Client: The target is a DUF481 domain-containing protein from unclassified candidate division Zixibacteria: MSKLQAISLTLLLLWALSLQAGELDFQQITNEISVYQNLFDDGGDAGQTLQIVSINSVKILTWFNVEFTYDFNRDLARKGKDDYYYELGVVKPVWRKISLNYQRVDGTFLEKPFNQIGVRYSF

The starting design is an 83-residue minibinder: ESPVQRRARSLEYIAQFYADHVEMFRSMGPSMAKAVQFFKNRLRQSIARLRAFKEEQAAAGLLSEEEQARAAEVIREGEEKLQ

In silico complex, binder last:
Amino acid sequence: MSKLQAISLTLLLLWALSLQAGELDFQQITNEISVYQNLFDDGGDAGQTLQIVSINSVKILTWFNVEFTYDFNRDLARKGKDDYYYELGVVKPVWRKISLNYQRVDGTFLEKPFNQIGVRYSF
Amino acid sequence: ESPVQRRARSLEYIAQFYADHVEMFRSMGPSMAKAVQFFKNRLRQSIARLRAFKEEQAAAGLLSEEEQARAAEVIREGEEKLQ
């Protein structure tokens, strides 16, 4: 299964879960796809950039929040690696303003992916 | 909540998000220099967007003085992390 097929299946599953209206609370912070034509001051061609920025939180029932961050850049004028960063996490409220949280983090500027496990106090 | 207030809240959140990530990776040590630079670049962009939004909406009379002060504080805190 290609990465595109896996992404598509995931989006379809999330759409199916959203049909349980009232049990999912979807909060978008930002979701942006941009294409830039870069220009020098004299109007000369400085290449093209594709940018994706996505920061979202989904409350699943009253039990969990799922938090997702994705930041992607591709320099279409230069050969090179894509520049990306993501966080995928779960936040579990456990008592009053205290939550346990876990997130998986990876990106091109990291030597290797890592996991964060922690406690969040919200006020 | 008005659409202007919702956008202000989103832009403030984004700037605070990148400022926090600059500090997190900076605190992890010099091996994270590339990560710090990535988030500093995003923070600069987010501050610029928030500043432009604040100035435009304030000129249009769509932000209260309290809302303008909150945005200015987020900008100031973000600029401190860029140093």
């Amino acid at each position: 299964m290609s990465k595109l097929q896996a992404i598509s299946l995931t989006l379809l599953l999330l759409w199916a879960l959203s049909l349980q209206a009232g049990e999912l609370d979807f909060q978008q912070i930002t979701n942006e796809i941009s294409v830039y034509q870069n220009l020098f001051d004299d109007g000369g061609d400085a290449g093209q950039t594709l940018q994706i920025v996505s920061i979202n939180s989904v409350k699943i029932l009253t039990w969990f929040n799922v938090e997702f961050t994705y930041d992607f850049n591709r320099d279409l004028a230069r050969k090179g690696k894509d520049d990306y960063y993501y966080e995928l996490g779960v936040v579990k409220p456990v008592w009053r303003k205290i939550s346990l949280n876990y997130q998986r983090v990876d990106g091109t500027f990291l030597e290797k992916p890592f996991n964060q496990i922690g406690v969040r106090y919200s006020f | 909540e008005s659409p202007v207030q919702r956008r202000a809240r989103s832009l403030e959140y984004i700037a605070q998000f990148y400022a926090d990530h600059v500090e997190m990776f900076r605190s992890m040590g010099p091996s994270m220099a590339k990560a710090v630079q990535f988030f500093k670049n995003r923070l600069r962009q987010s501050i610029a967007r928030l500043r432009a939004f604040k100035e435009e909406q304030a000129a249009a009379g769509l932000l209260s003085e309290e809302e303008q002060a909150r945005a200015a504080e987020v900008i100031r805190e973000g600029e401190e992390k860029l140093q």

Where is the site?

Consultant: Mostly on the target's strands, which present polar residues such as Glu32, Gln51, Asp71 and Glu87 alongside Ile55, Tyr85 and Phe114, with Phe109 in a loop. All structures and binding effects here are predictions and may be mistaken.

Client: Does the first step, Phe17Asn with Ala35Gly, strengthen binding?

Consultant: Yes, predicted binding improves, and this becomes the parent sequence, the design to beat. The starting design has no reliable placement. Now Asn17, on the binder's first helix, brushes target Ile55, and Gly35, on its second, brushes target Phe109. Smaller side chains may let the helices settle, but neither mutation is tested alone.

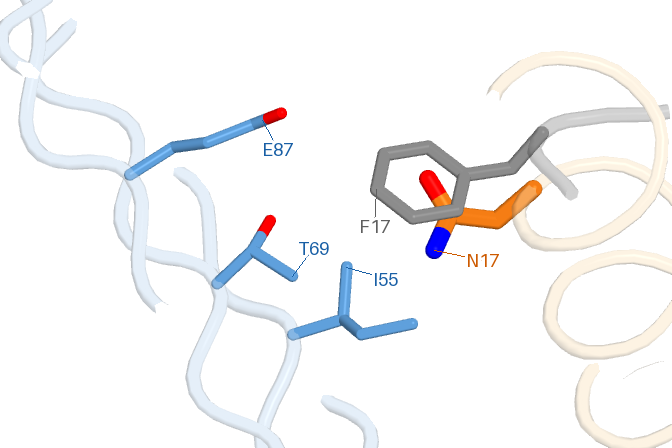
Phe17Asn near target Ile55, Thr69 and Glu87, with the old side chain gray, the new one orange and target residues blue. Throughout, dashed lines are the polar contacts of just the one model drawn; the text goes by what most predictions agree on, which may be fewer bonds.

Client: Would Lys34Arg be worth keeping?

Consultant: Not especially; predicted binding barely changes, so Lys34 stays. On the second helix, lysine grazes target Phe109, while arginine rests against it more fully. Both are long and positive, and the added contact brings no evident benefit.

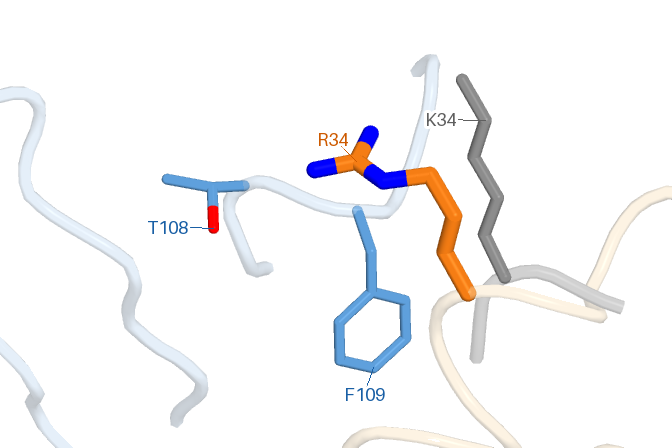
Lys34Arg beside target Thr108 and Phe109.

Client: Is Phe25Asn with Phe39Ser a gain or a loss?

Consultant: Seemingly a large loss, with no dependable pose. Binder Phe25 and Phe39, one from each helix, both lie against target Tyr85 and Phe109, and Phe25 also reaches target Phe114. Small polar replacements probably leave this aromatic cluster unfilled.

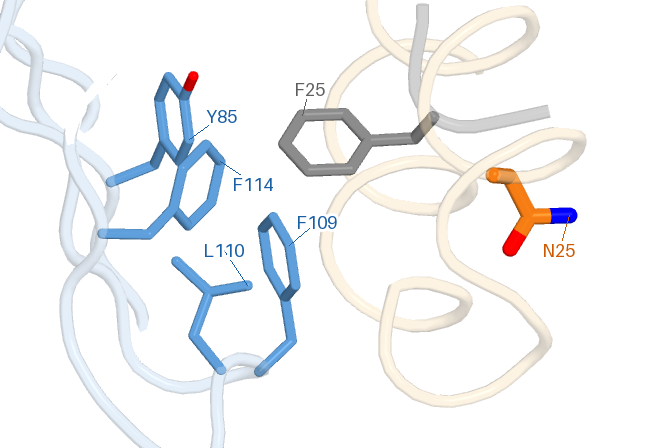
Phe25Asn, overlaid on the parent's pose, with target Tyr85, Phe109 and Phe114.

Client: Should I worry about Lys34Glu with Gln45Ile?

Consultant: Yes, binding is predicted to worsen. Binder residue 34 skims target Phe109 with either charge. Binder Gln45, on the second helix, hydrogen-bonds to target Gln51, whereas isoleucine cannot and finds no lasting partner. That is a plausible cause, though the charge reversal may contribute.

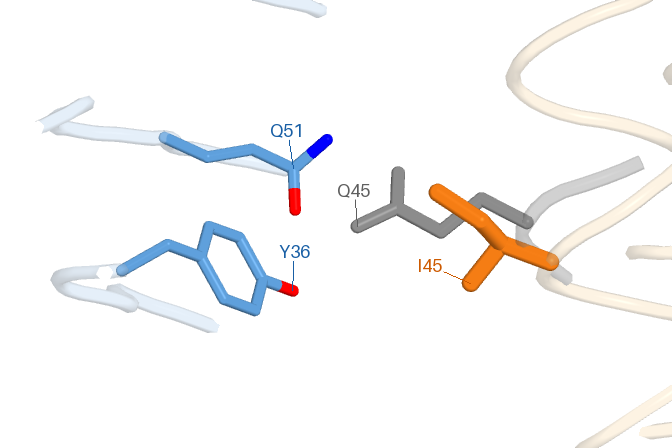
Gln45Ile near target Tyr36 and Gln51.

Client: Does His21Tyr with Arg42Val strengthen binding?

Consultant: No, predicted binding gets much weaker and the placement becomes uncertain. Binder His21 sits against target Tyr85 and hydrogen-bonds to target Glu87. Binder Arg42 forms a salt bridge with target Asp71 and a hydrogen bond with target Asn73. Valine can make neither, and tyrosine may fit histidine's space poorly.

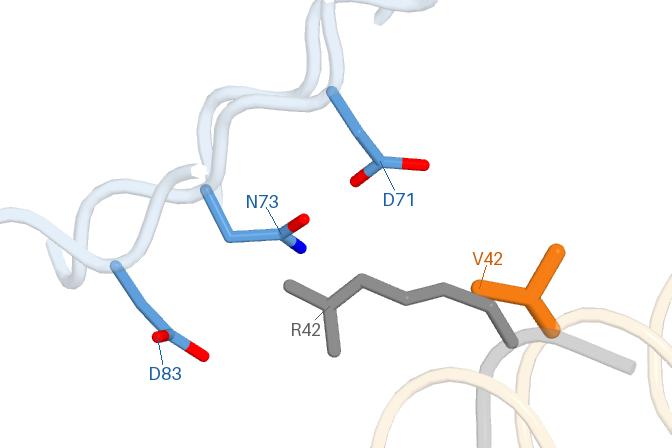
Arg42Val, overlaid on the parent's pose, with target Asp71, Asn73 and Asp83.

Client: Would Phe25Leu with Phe39Arg be worth adopting?

Consultant: No, predicted binding declines sharply, without a trustworthy pose. Leucine is hydrophobic but lacks a flat ring, and arginine brings a charge to the cluster around target Tyr85 and Phe109. Either could be responsible.

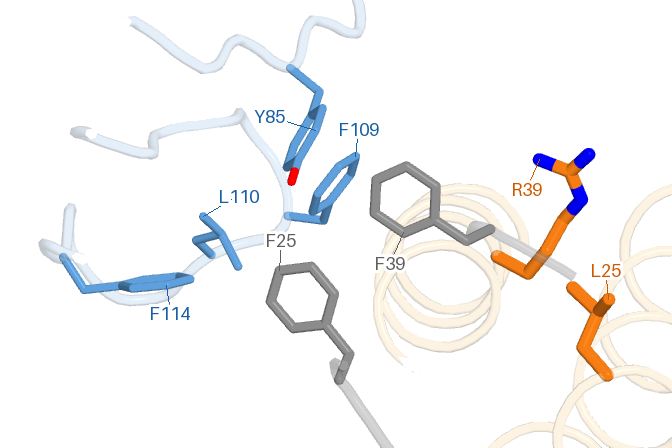
Phe25Leu and Phe39Arg with target Tyr85, Phe109, Leu110 and Phe114.

Client: How about Gly35Ala with Glu65Pro, gain or loss?

Consultant: Seemingly a loss, and the pose becomes unclear. Restoring alanine adds a methyl group where binder Gly35 just meets target Phe109, which may crowd it. But proline could also disturb the binder's third helix, even though Glu65 there has no regular target partner.

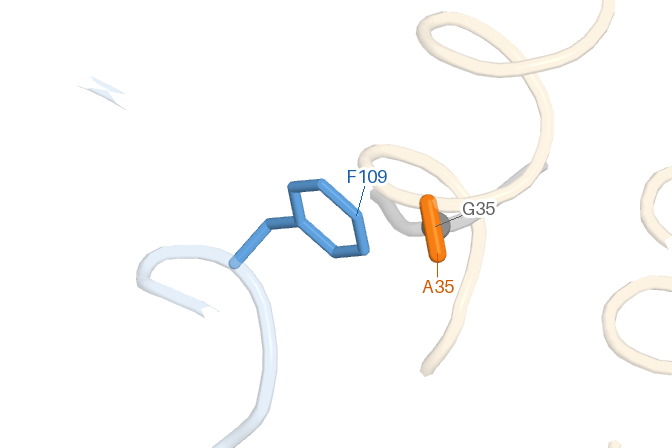
Gly35Ala beside target Phe109.

Client: Is Phe38Trp with Gln45Asn cause for concern?

Consultant: Yes, binding is expected to weaken, with no settled placement. Binder Phe38, on the second helix, nestles among target Asp71, Asp83, Tyr85 and Phe109, where tryptophan may be too bulky. Asparagine keeps glutamine's amide but may fall short of target Gln51.

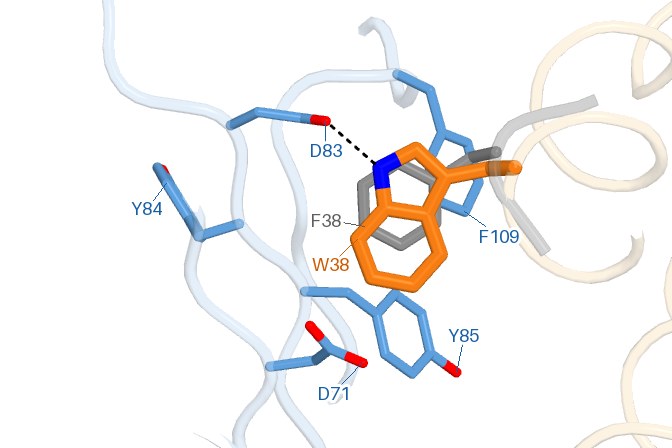
Phe38Trp among target Asp71, Asp83, Tyr85 and Phe109.

Client: Does Arg42Lys strengthen binding?

Consultant: No, predicted binding gets weaker and the pose is no longer secure. This lone mutation keeps the charge, so charge alone seems insufficient. Arginine's broad guanidinium group engages target Asp71 and Asn73 together, which lysine's single amino group probably does less well.

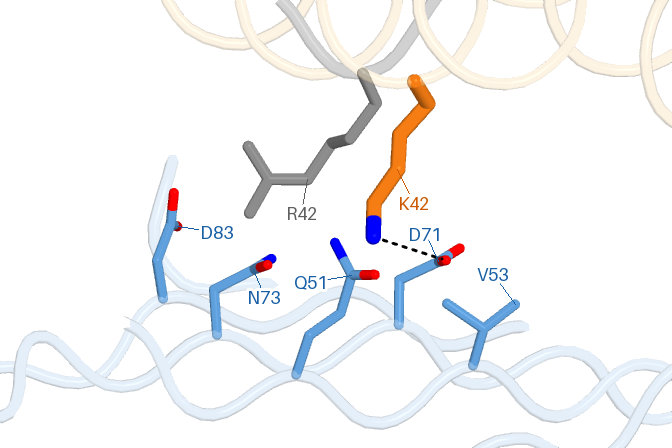
Arg42Lys near target Asp71, Asn73 and Asp83.

Client: Would His21Lys with Phe25Val be worth keeping?

Consultant: No, predicted binding falls steeply, leaving no reliable pose. Lysine could in principle pair with target Glu87, as binder His21 does. Valine is much smaller than binder Phe25 and probably cannot span target Tyr85, Phe109 and Phe114, though this step cannot separate the two effects.

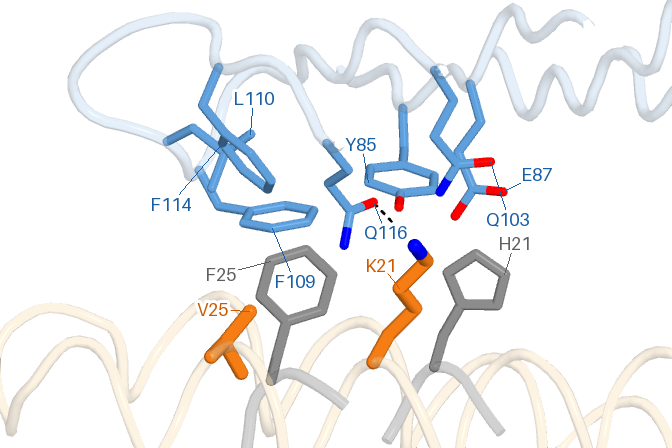
His21Lys and Phe25Val with target Tyr85, Glu87, Phe109 and Phe114.

Client: In your view, is Ser10Thr with Phe38Leu a gain or a loss?

Consultant: Seemingly a large loss, and the binder's position is in doubt. Binder Ser10, on the first helix, only grazes target Thr30. Removing the well-surrounded ring of binder Phe38 from beside target Tyr85 and Phe109 is the likelier cause, although threonine also suits helices poorly.

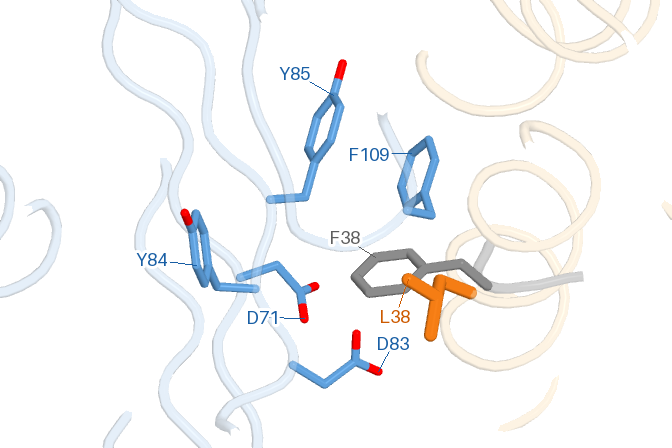
Phe38Leu, overlaid on the parent's pose, with target Asp83, Tyr85 and Phe109.

Client: Should I be uneasy about Phe25Tyr with Gly35Met?

Consultant: Yes, binding is predicted to be far worse, with no convincing placement. Tyrosine keeps the ring but adds a hydroxyl to a largely hydrophobic cluster. Methionine adds a long side chain where glycine lies next to target Phe109. Either might obstruct the fit.

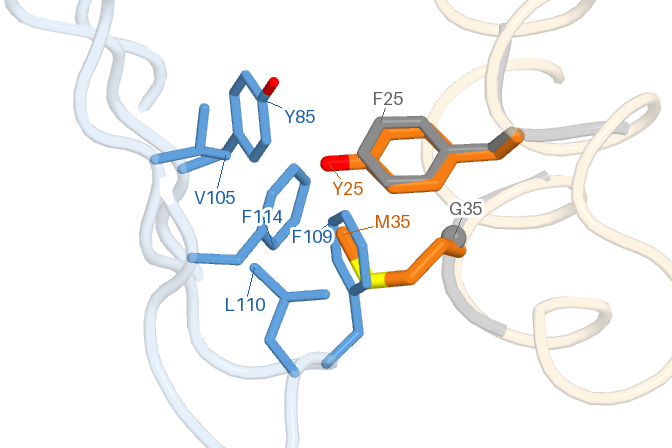
Phe25Tyr and Gly35Met, overlaid on the parent's pose, with target Tyr85, Phe109 and Phe114.

Client: Does Tyr18Arg strengthen binding?

Consultant: Yes, predicted binding is much stronger, and this becomes the parent sequence. On the first helix, Tyr18 touches and hydrogen-bonds to target Asp71. Arginine makes a salt bridge instead, which likely suits that negative charge better. Binder Ile14 also gains contact with target Val53, and binder Arg42 hydrogen-bonds to the backbone of target Asp83.

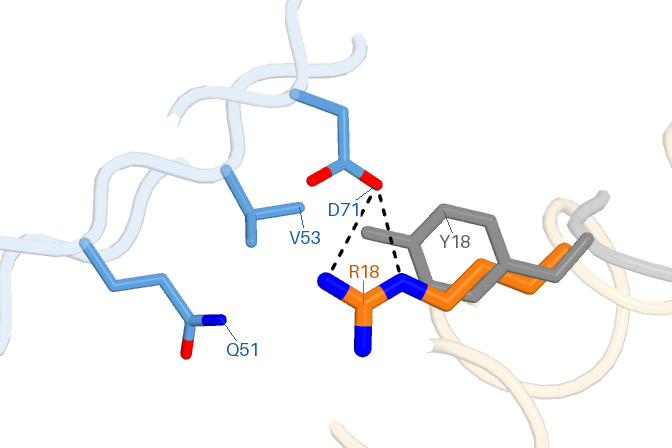
Tyr18Arg near target Gln51, Val53 and Asp71.

Client: Would His21Lys alone be worth adopting now?

Consultant: Not especially; predicted binding is about the same, so the parent sequence stands. Lysine keeps histidine's contacts with target Tyr85 and Glu87 and turns the hydrogen bond into a salt bridge. Binder Arg42 loses its backbone bond to target Asp83, perhaps offsetting that. This tolerance points toward Phe25Val as the trouble in their earlier pairing.

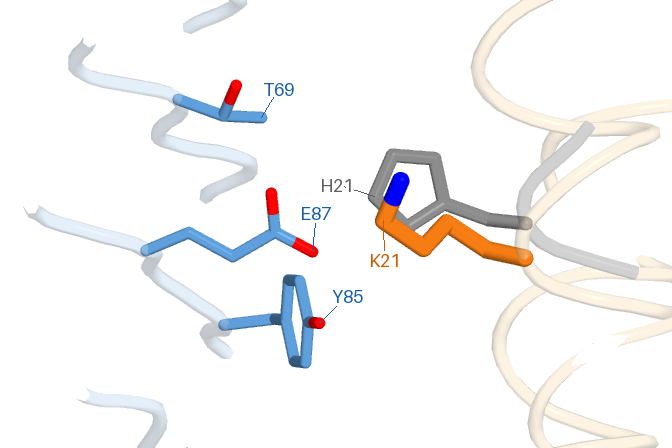
His21Lys near target Thr69, Tyr85 and Glu87.

Client: Is Tyr13Thr with His21Lys a gain or a loss?

Consultant: Seemingly a gain, and both mutations enter the parent sequence. On the first helix, Tyr13 lies against target Gln28 and Ile55, while the smaller threonine meets target Thr30 and Ile55. Binder Lys21 again pairs with target Glu87, while binder Arg42 loses its packing against target Asp71 and its backbone bond to target Asp83. Since His21Lys alone is neutral, threonine probably supplies the gain, perhaps by fitting the strands more neatly.

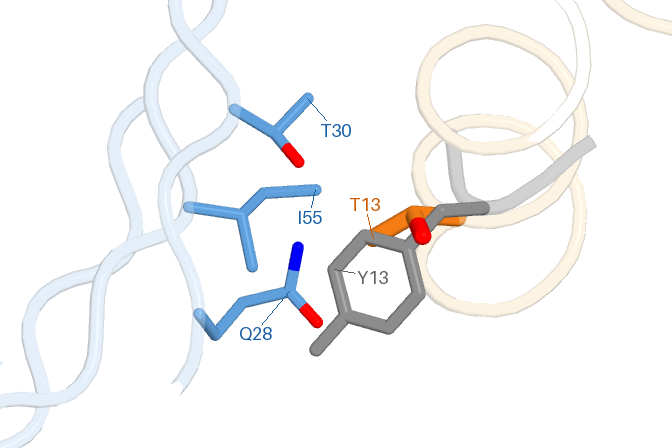
Tyr13Thr near target Gln28, Thr30 and Ile55.

Client: Should I worry about Lys34Glu with Gln45Leu?

Consultant: Yes, predicted binding worsens. Binder Gln45 now hydrogen-bonds to target Tyr36 and Gln51, and leucine holds neither, though binder Arg42 gains a bond to target Asn73. Binder residue 34 still just brushes target Phe109. This echoes the isoleucine result, but both steps include Lys34Glu, so the cause stays uncertain.

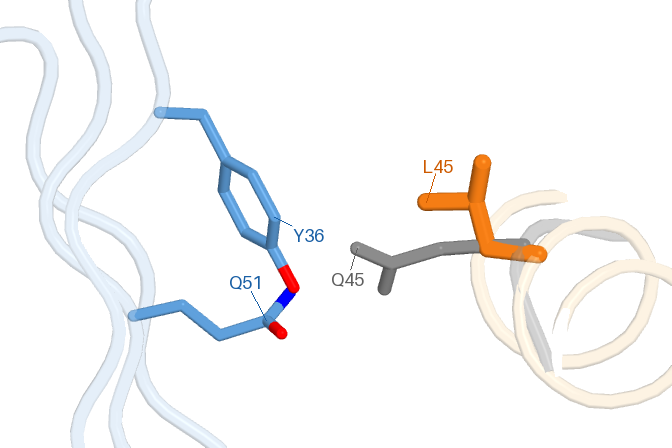
Gln45Leu near target Tyr36 and Gln51.

Client: Does Arg9Asn with Arg18Phe strengthen binding?

Consultant: No, predicted binding gets far weaker, with no dependable pose. Binder Arg9 has only glancing contact with target Gln28 and Ile29, whereas binder Arg18 forms the salt bridge with target Asp71. Phenylalanine offers neither that charge nor tyrosine's hydrogen bond, making it the likelier cause.

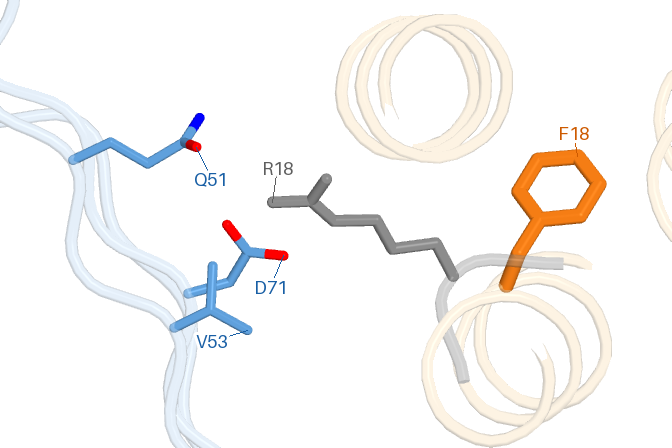
Arg18Phe, overlaid on the parent's pose, with target Gln51, Val53 and Asp71.

Client: Would Phe38His with Arg49Leu be worth keeping?

Consultant: No, predicted binding declines. Binder Phe38 contacts target Asp83, Tyr84, Tyr85 and Phe109, but the smaller, more polar histidine retains only Phe109. On the second helix, Leu49 trades arginine's salt bridge with target Glu32 for contact with target Tyr36. Binder Lys21 also leaves target Tyr85. New contacts from binder Ser10 to target Glu32 and binder Gln45 to target Tyr36 apparently do not compensate.

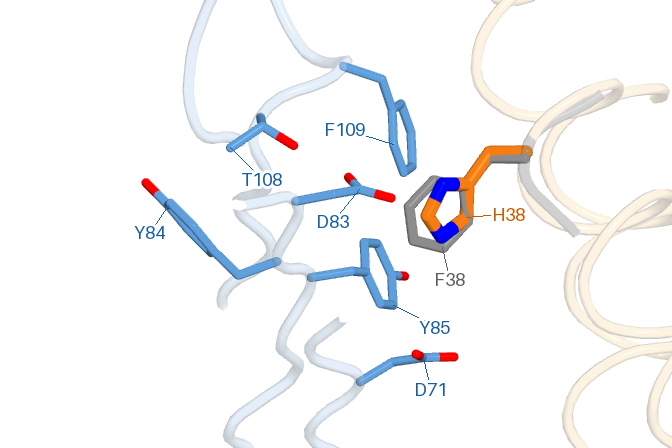
Phe38His among target Asp83, Tyr84, Tyr85 and Phe109.

Client: Which design comes out best?

Consultant: The one carrying Tyr13Thr, Phe17Asn, Tyr18Arg, His21Lys and Ala35Gly, predicted to bind far better than the start, with a confidently modelled interface: ESPVQRRARSLETIAQNRADKVEMFRSMGPSMAKGVQFFKNRLRQSIARLRAFKEEQAAAGLLSEEEQARAAEVIREGEEKLQ

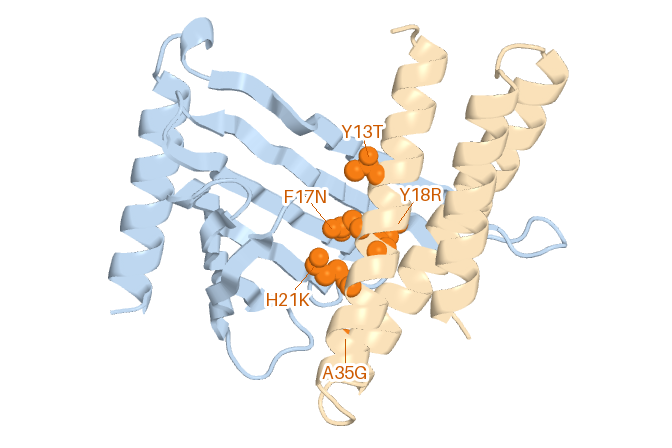
The final complex, with the target pale blue, the binder pale orange and side chains differing from the start as orange spheres.

Client: What does this target want from a binder?

Consultant: The predictions favor positive side chains facing its acidic residues. Binder Arg18 pairs with target Asp71, binder Arg42 with target Asp71 and Asp83, and binder Arg49 with target Glu32. Arginine at 18 and 42 has the clearest support, from single mutations. At binder position 21, histidine or lysine serves target Glu87.

They also favor phenylalanine at binder positions 25, 38 and 39, against target Tyr85 and Phe109, with binder Met28 and Met32 covering target Phe114 and Leu110. Binder Thr13, Ile14 and Asn17 provide compact contacts around target Thr30, Val53 and Ile55, and binder Gln45 supplies hydrogen bonds to target Tyr36 and Gln51.

The predictions argue against replacing those phenylalanines, removing the salt bridges, swapping Arg42 for lysine, enlarging Gly35, or making position 45 hydrophobic. Most of these warnings come from paired mutations, so each position's share remains an inference.